Q: The target is ribosomal protein S18 acetylase RimI: MTTGNDTGARSTDAGRATSATEVGGPAGELRVGGEDAELSARLERELTAYNNAATGADDEADLSVRVVDADGELVGGLTGWTWGGRAGINMVWVRDDRRHEGWGGRLLRATEEEAARRGCTEISVSSFSFQAPDFYRRHGYSDTGIRDGIPGGHVDHQFWKSLVHDPAAAVRLVALVEFGTDAVAAGQRYEDVVLALLGRHGGRLERRLRAGDGRSEAHVIRFATRAGYESFLVDPERAALRAALGDAAPVTRVLEVHDV

The starting binder is this nanobody: QVQLVESGGGLAQAGGSLRLSCAASGRTDSDLILAWFRQPPGKEREFVAAGHLALDLVYYADSVKGRFTISRDNAKNTVYLQMNSLKPEDTAVYYCAAILLDQKPEESVSLYWGQGTQVTVSS

Predicted structure:
């Protein structure tokens, strides 16, 4: 997550500089190497700032669940994250001698409940084919994709699950947004910021469509609950940002919708 | 129909603290949001912090999270902005704003500005 869309990628072997600085271009020197903790920390900071700016979501938080026995020894655990109304699982493990006691399912349920409490509407995890992908299927995850090329003819399964407890309780909206003639750029920037606030209210942007002339947009938005939608409407940051635009604020019409 | 009076600005050194006050009078019943904006020299006015008086919802701009804190005295209709660990880039005119939300969410909101108070942070 904090490394952008290239999760799990690692720098390869110790390297050597193999390229020269171009004459007349920006100066730079390429160095290829192995593990580099200072570089990793710097890239994480820079990519986190970039991703937060691009999405408007700055609520990244770690999530962990731990199980210990009476002696304080680890029985199992799970680590993951939440960000922007989404959750992800990094690692799940249960000690060999305790694996038939249902701890895997308990760890997963606790994680899902905490993610939902934080306002997340979905959770994802990857699992290699030699691990226990059926574990996730049994707990209601959908297999949404496969990456092949894992050694030994194995694949990496991408799993996903909705955390919306009652789909009939969800509120789905179409927002029709019109920008003022002299305020298109300001209006678009405002919508970029405000749509990123959806996650803290249990909302998710499903589609964002812009007319060819750029002067209007349609947004398909889903909230897990009506309480979340109502909380979004009174969000003080959203209200302050809209008010600061004054007459340049976009004109918005909202329709509550359902499938037919 | 809402009047706002800011106070508490002034000169501070980097690492120092200041506390701004914003007293609201007039129509101040339900669904009132009080916000702080600032305008640095040569820049556009930017959001700093906002709170909903009735719902205890408070949000901060990233640049001030952990350093600035909103508090309130509902009996006096006054909101405070405690600014700690001040930096030279916090230098700006700080504005208090009152936002009255209509009961109809699709309607426009009413916005009232205070006159602003200067905060100067020297290095």
């Amino acid at each position: 997550m904090t490394t952008g869309n290239d999760t799990g990628a690692r720098s390869t072997d110790a390297g050597r500089a193999t390229s020269a600085t171009e004459v007349g271009g920006p100066a730079g020197e390429l160095r290829v190497g192995g593990e580099d903790a200072e570089l990793s920390a710097r890239l994480e900071r820079e990519l986190t700032a970039y991703n937060n700016a691009a999405t408007g979501a700055d609520d990244e938080a770690d999530l962990s669940v731990r199980v210990v026995d009476a002696d304080g020894e680890l029985v199992g655990g799970l680590t993951g994250w939440t960000w922007g109304g989404r959750a992800g699982i990094n690692m799940v493990w249960v000690r060999d001698d305790r694996r038939h006691e249902g701890w895997g399912g308990r760890l997963l349920r606790a994680t899902e409940e905490e993610a939902a409490r934080r306002g997340c509407t979905e959770i994802s995890v990857s699992s290699f084919s030699f691990q226990a992908p059926d574990f996730y299927r049994r707990h209601g995850y959908s297999d949404t994709g496969i990456r092949d090329g894992i050694p030994g003819g194995h694949v990496d399964h991408q799993f996903w699950k909705s955390l919306v407890h009652d789909p009939a309780a969800a509120v789905r909206l179409v927002a029709l947004v019109e920008f003022g003639t002299d305020a298109v750029a300001a209006g678009q920037r405002y919508e970029d910021v405000v749509l990123a606030l959806l996650g803290r209210h249990g909302g998710r942007l499903e589609r964002r469509l812009r007319a060819g002339d750029g002067r209007s947009e349609a947004h398909v938005i889903r909230f897990a609950t009506r309480a979340g939608y109502e909380s979004f409407l009174v969000d003080p940051e959203r209200a302050a940002l809209r008010a600061a635009l004054g007459d340049a604020a976009p004109v918005t019409r909202v329709l509550e919708v359902h499938d037919v | 129909q809402v009047q706002l009076v800011e106070s508490g600005g002034g000169l501070a050194q980097a690492g120092g603290s200041l506390r701004l006050s914003c007293a609201a009078s007039g129509r101040t019943d339900s669904d009132l949001i009080l916000a702080w904006f600032r305008q640095p020299p040569g820049k556009e006015r930017e959001f700093v912090a906002a709170g909903h008086l009735a719902l205890d919802l408070v949000y901060y701009a990233d640049s001030v999270k952990g350093r600035f804190t909103i508090s309130r005295d509902n009996a006096k209709n006054t909101v405070y902005l405690q600014m700690n660990s001040l930096k030279p880039e916090d230098t700006a005119v700080y504005y208090c704003a009152a936002i009255l939300l209509d009961q109809k969410p699709e309607e426009s909101v009413s916005l009232y500005w205070g006159q602003g108070t200067q905060v100067t942070v020297s290095s």

A: All structures and binding effects discussed here are predictions, not measurements.

Q: Numbering each chain sequentially, do the binder replacements I33V, E106P and E107Y give better predicted affinity than the start?

A: No, poorer predicted affinity, so the start remains the current lead. Its I33 rests against target P236, while E106 and E107 have no steady partner. The variant cannot be placed reliably, leaving the cause unclear.

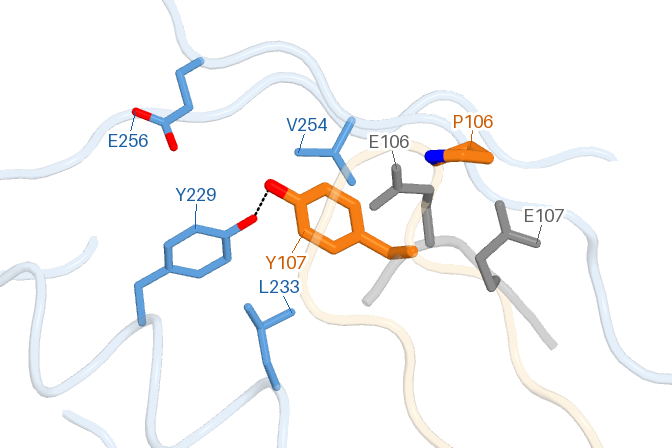
E107Y and E106P near target L233, V254 and E256, with old side chains gray, new ones orange and target residues blue. Here and below, any dashes link polar atoms that lie close in one sampled model; some don't hold up in repeat predictions, and the text doesn't count them.

Q: Is predicted binding stronger or weaker with I33L and L111K?

A: Weaker, so neither is kept. Binder I33 and L111 originally touch target P236 and A243, respectively. Lysine may suit that nonpolar contact poorly, but the variant has no dependable pose, and either replacement could be responsible.

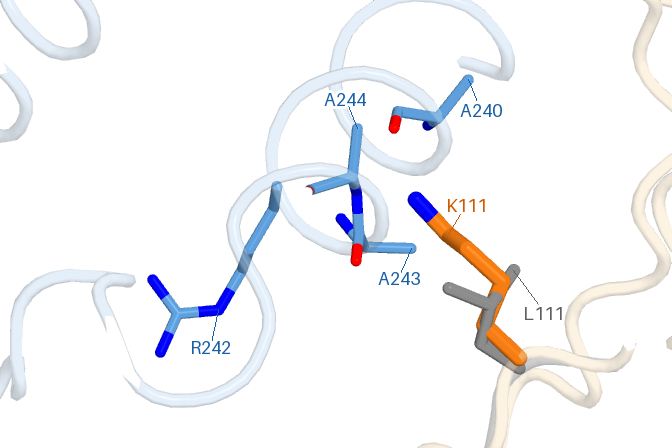
L111K overlaid on the earlier pose, near target R242, A243 and A244.

Q: Compared with the current lead, do A54D, L100E and E107Y improve binding?

A: Yes, predicted binding improves, and all three carry forward. Unlike alanine, binder D54 forms a salt bridge with target R138. The pose shifts, and binder H52 now meets target V234 and P236, hydrogen-bonding to the V234 backbone. These gains plausibly explain the result, since binder positions 100 and 107 lack steady contacts before and after.

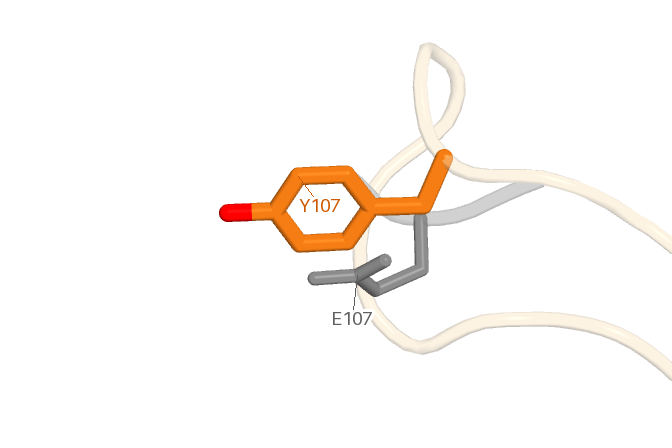
E107Y, with the old binder overlaid on the new pose and no target residue close enough to draw.

Q: Do I33V, D56A and P105N give better affinity?

A: No, about equal predicted affinity, and the current lead stays. In a different pose, binder V33 touches target V234 as well as P236. Meanwhile, A56 loses a faint contact with target R138 and H139, and N105 loses proline's packing against target L233. Gains and losses may cancel.

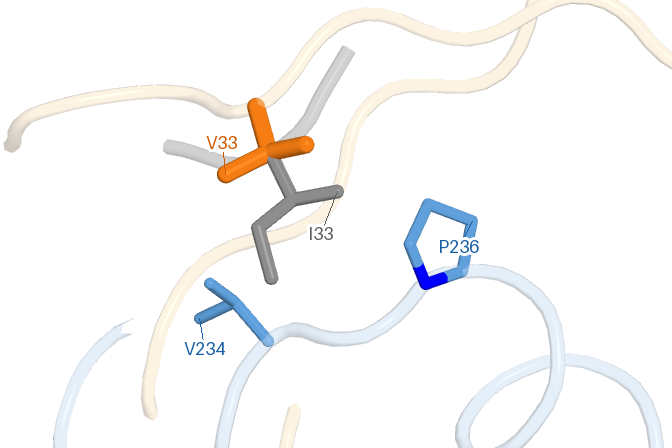
I33V beside target V234 and P236, with the old binder overlaid on the new pose.

Q: Which describes binding with D31N, G51S and D54E: stronger or weaker?

A: Much weaker in the prediction, so all are dropped. In the current lead, binder D31 lies near the like-charged target D134, G51 grazes target P236, and D54 pairs with target R138. Removing repulsion should help, so perhaps serine crowds the interface or the longer glutamate misplaces its charge. No reliable pose emerges to settle this.

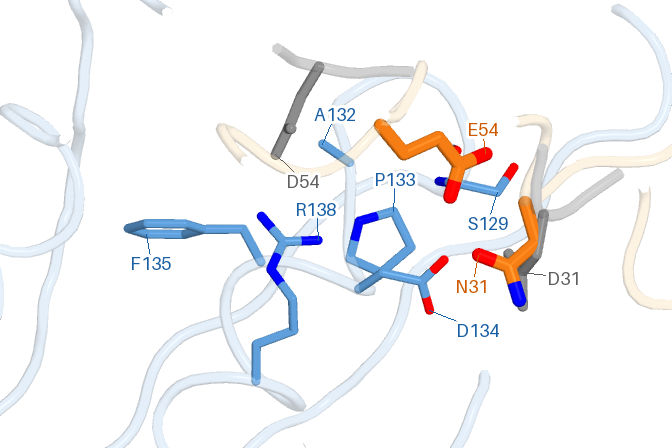
D31N and D54E overlaid on the earlier pose, near target D134, F135 and R138.

Q: Does the I33V and Y59H variant improve on the current lead?

A: No, predicted binding declines sharply, and the variant is set aside. Binder I33 and Y59 both lean on target P236, with Y59 also against target R200. The variant's placement is uncertain, but the smaller histidine may cover that surface less well.

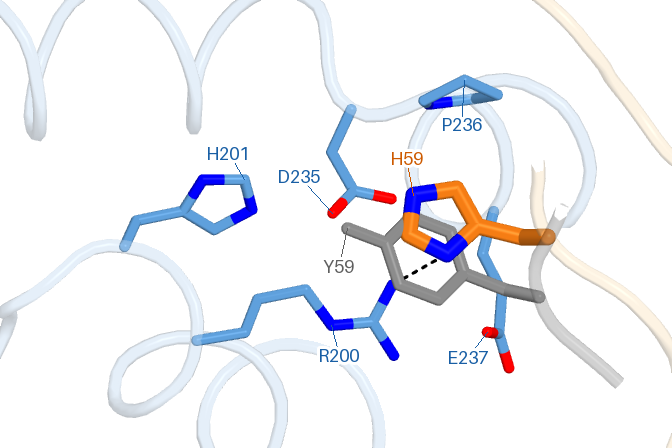
Y59H near target R200, P236 and E237.

Q: Do L53V and L57V, both in CDR2, give better affinity?

A: Yes, better predicted affinity, making this the current lead. Neither leucine has a steady contact, whereas V53 makes a backbone hydrogen bond to target H100 and V57 sits against target P236. Shorter side chains may let the loop settle closer.

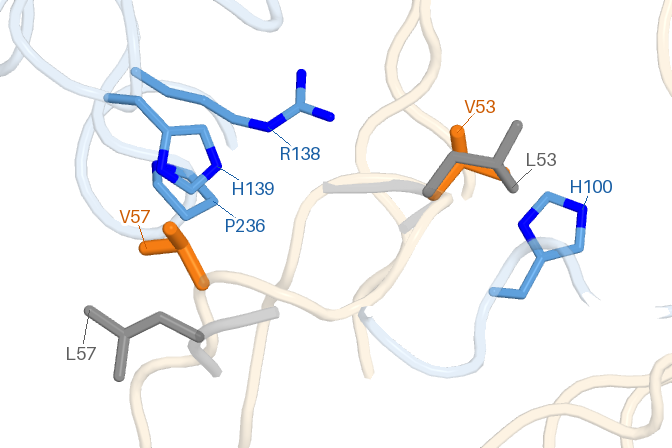
L57V and L53V near target H100 and P236, with the old binder overlaid on the new pose.

Q: Is binding stronger or weaker with I33V, H52S and E106P?

A: Predicted binding is much weaker, so none is kept. In the current lead, E106 has no steady partner, I33 touches target P236, and H52 contacts target R138, V234 and P236 while hydrogen-bonding to the V234 backbone. Serine probably cannot span those contacts, though three replacements and no trustworthy pose leave the blame uncertain.

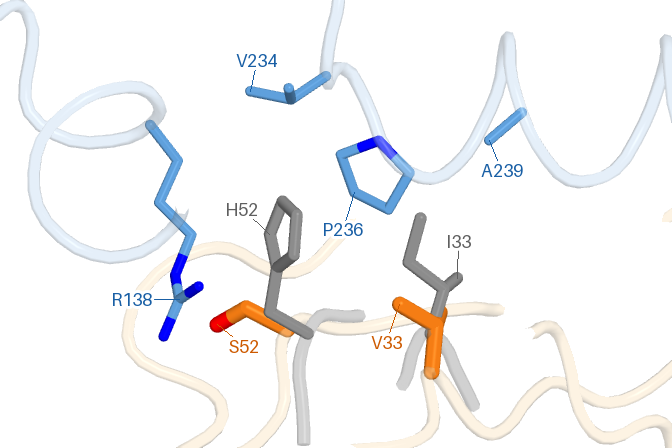
H52S and I33V overlaid on the earlier pose, near target R138, V234 and P236.

Q: Does pairing I33V with L111A improve binding?

A: Yes, predicted binding improves greatly, and both carry forward. Binder V33 keeps the contact with target P236, while A111 only brushes target A243, where leucine packs. Binder R45 gains a hydrogen bond to the backbone of target A244. Less bulk may permit that approach, but neither replacement is tested alone.

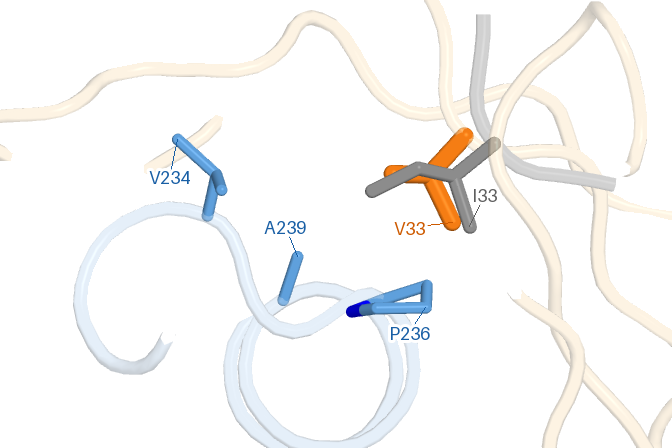
I33V beside target V234, P236 and A239.

Q: Do L32D and L101I give better affinity than the current lead has?

A: Yes, better modelled affinity, so both are adopted. In CDR3, I101 retains leucine's contact with target V234 and adds A239, suggesting that its branching fits this nonpolar patch. Binder position 32 has no steady contact either way. Elsewhere, binder R72 and N74 reach target H100, and E106 forms a salt bridge with target R253, although H52 loses its packing against target V234.

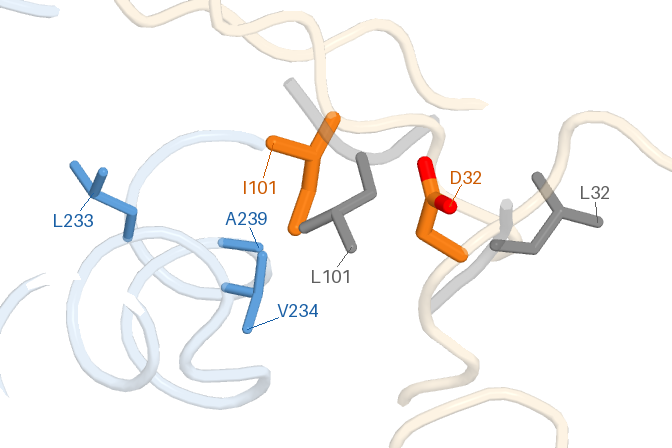
L101I and L32D with target L233, V234 and A239, the old binder overlaid on the new pose.

Q: For V33I, V53I and Y59N, is binding stronger or weaker?

A: Weaker, as modelled, so the current lead holds. Binder position 33 still touches target P236, but I53 loses the backbone hydrogen bond to target H100. Binder N59 contacts target R200 and E237, adding a hydrogen bond to R200 but giving up tyrosine's contact with P236. The new bond apparently cannot offset the losses.

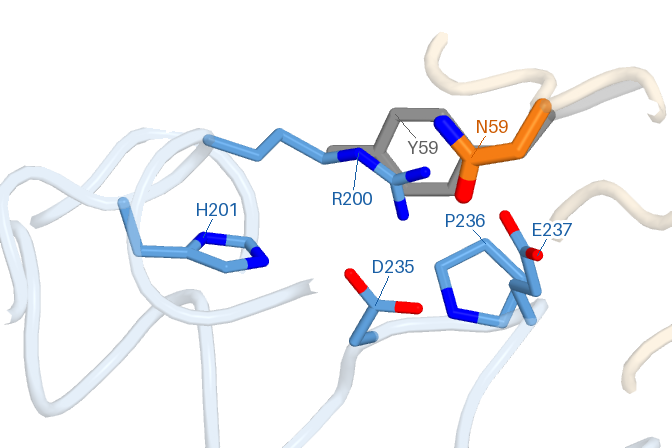
Y59N near target R200, P236 and E237.

Q: Does binding improve with D54Y and I99L?

A: No, predicted binding declines, and both are dropped. Binder L99 touches target A239, A240 and A243 just as isoleucine does. Binder Y54 lies against target R138 but lacks aspartate's charge, making the lost salt bridge the likelier cause.

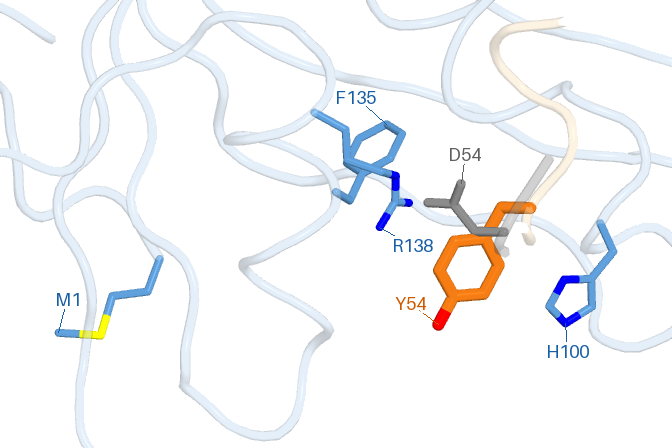
D54Y near target H100, F135 and R138.

Q: Do Y59W and E106W give better affinity?

A: No, about equal predicted affinity, so neither is adopted. Binder W59 preserves tyrosine's contacts with target R200, P236 and E237. Binder W106 trades the salt bridge with target R253 for packing across T252, R253 and V254, possibly an even exchange.

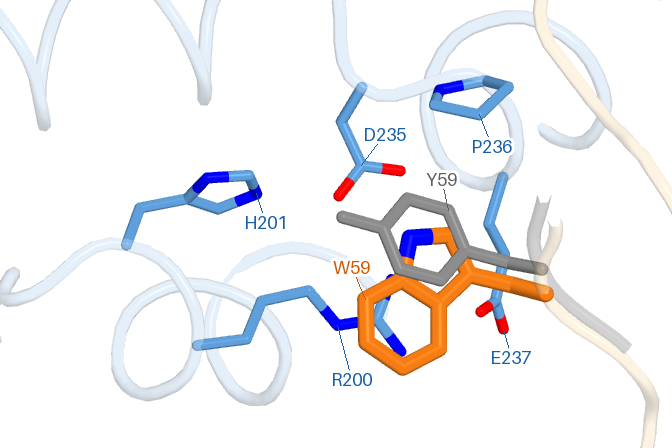
Y59W near target R200, P236 and E237.

Q: Is the G51Y and I101V variant's binding stronger or weaker?

A: Weaker by prediction, leaving the current lead in place. Where glycine skims target P236, Y51 contacts and hydrogen-bonds to target H100. Binder L55 also gains contacts with target R138, H139 and V234. However, the smaller V101 loses target V234 and scarcely reaches A239. Binder H52 loses its hydrogen bond, and R72 and N74 leave target H100. Those losses seem to outweigh the gains.

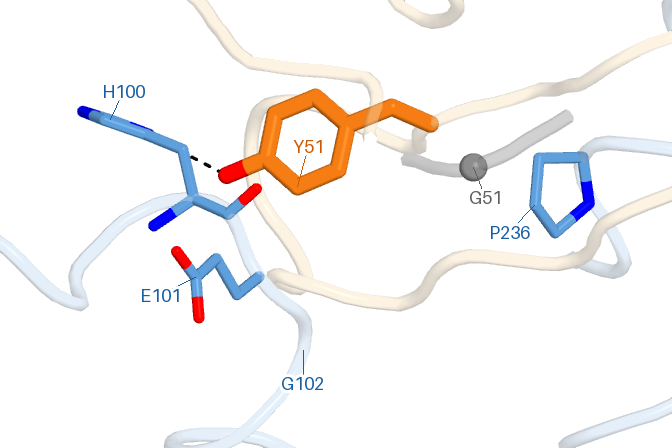
G51Y near target H100, E101, G102 and P236.

Q: Which design is best overall?

A: The one carrying L32D, I33V, L53V, A54D, L57V, L100E, L101I, E107Y and L111A, predicted to bind far better than the start: QVQLVESGGGLAQAGGSLRLSCAASGRTDSDDVLAWFRQPPGKEREFVAAGHVDLDVVYYADSVKGRFTISRDNAKNTVYLQMNSLKPEDTAVYYCAAIEIDQKPEYSVSAYWGQGTQVTVSS

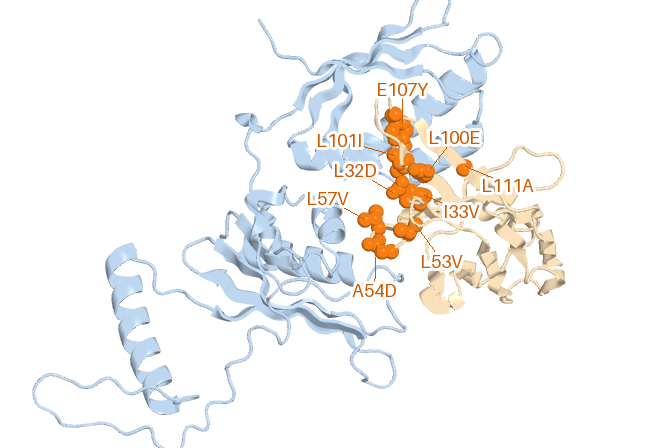
The final complex, with the target pale blue, the binder pale orange and side chains that differ from the start as orange spheres.

Q: What does this target want from a binder?

A: The predictions favor nonpolar cover for the target helix from P236 to A244. Compact binder residues V33, A50 and V57 gather around target P236, while I99, I101, V109 and the framework aromatics F37, F47 and W113 cover the turns beyond. Binder position 59 appears to suit a large aromatic, tyrosine or tryptophan, and position 111 a small side chain.

Around that core, they favor polar anchors: binder D54 with target R138, H52 with the backbone of target V234, and V53's backbone hydrogen bond to target H100. The salt bridge from binder E106 to target R253 looks more exchangeable.

They discourage replacing binder H52 or D54, enlarging G51, shrinking Y59 or I101, and putting lysine at 111. Each caution is an inference, because these replacements all come with others.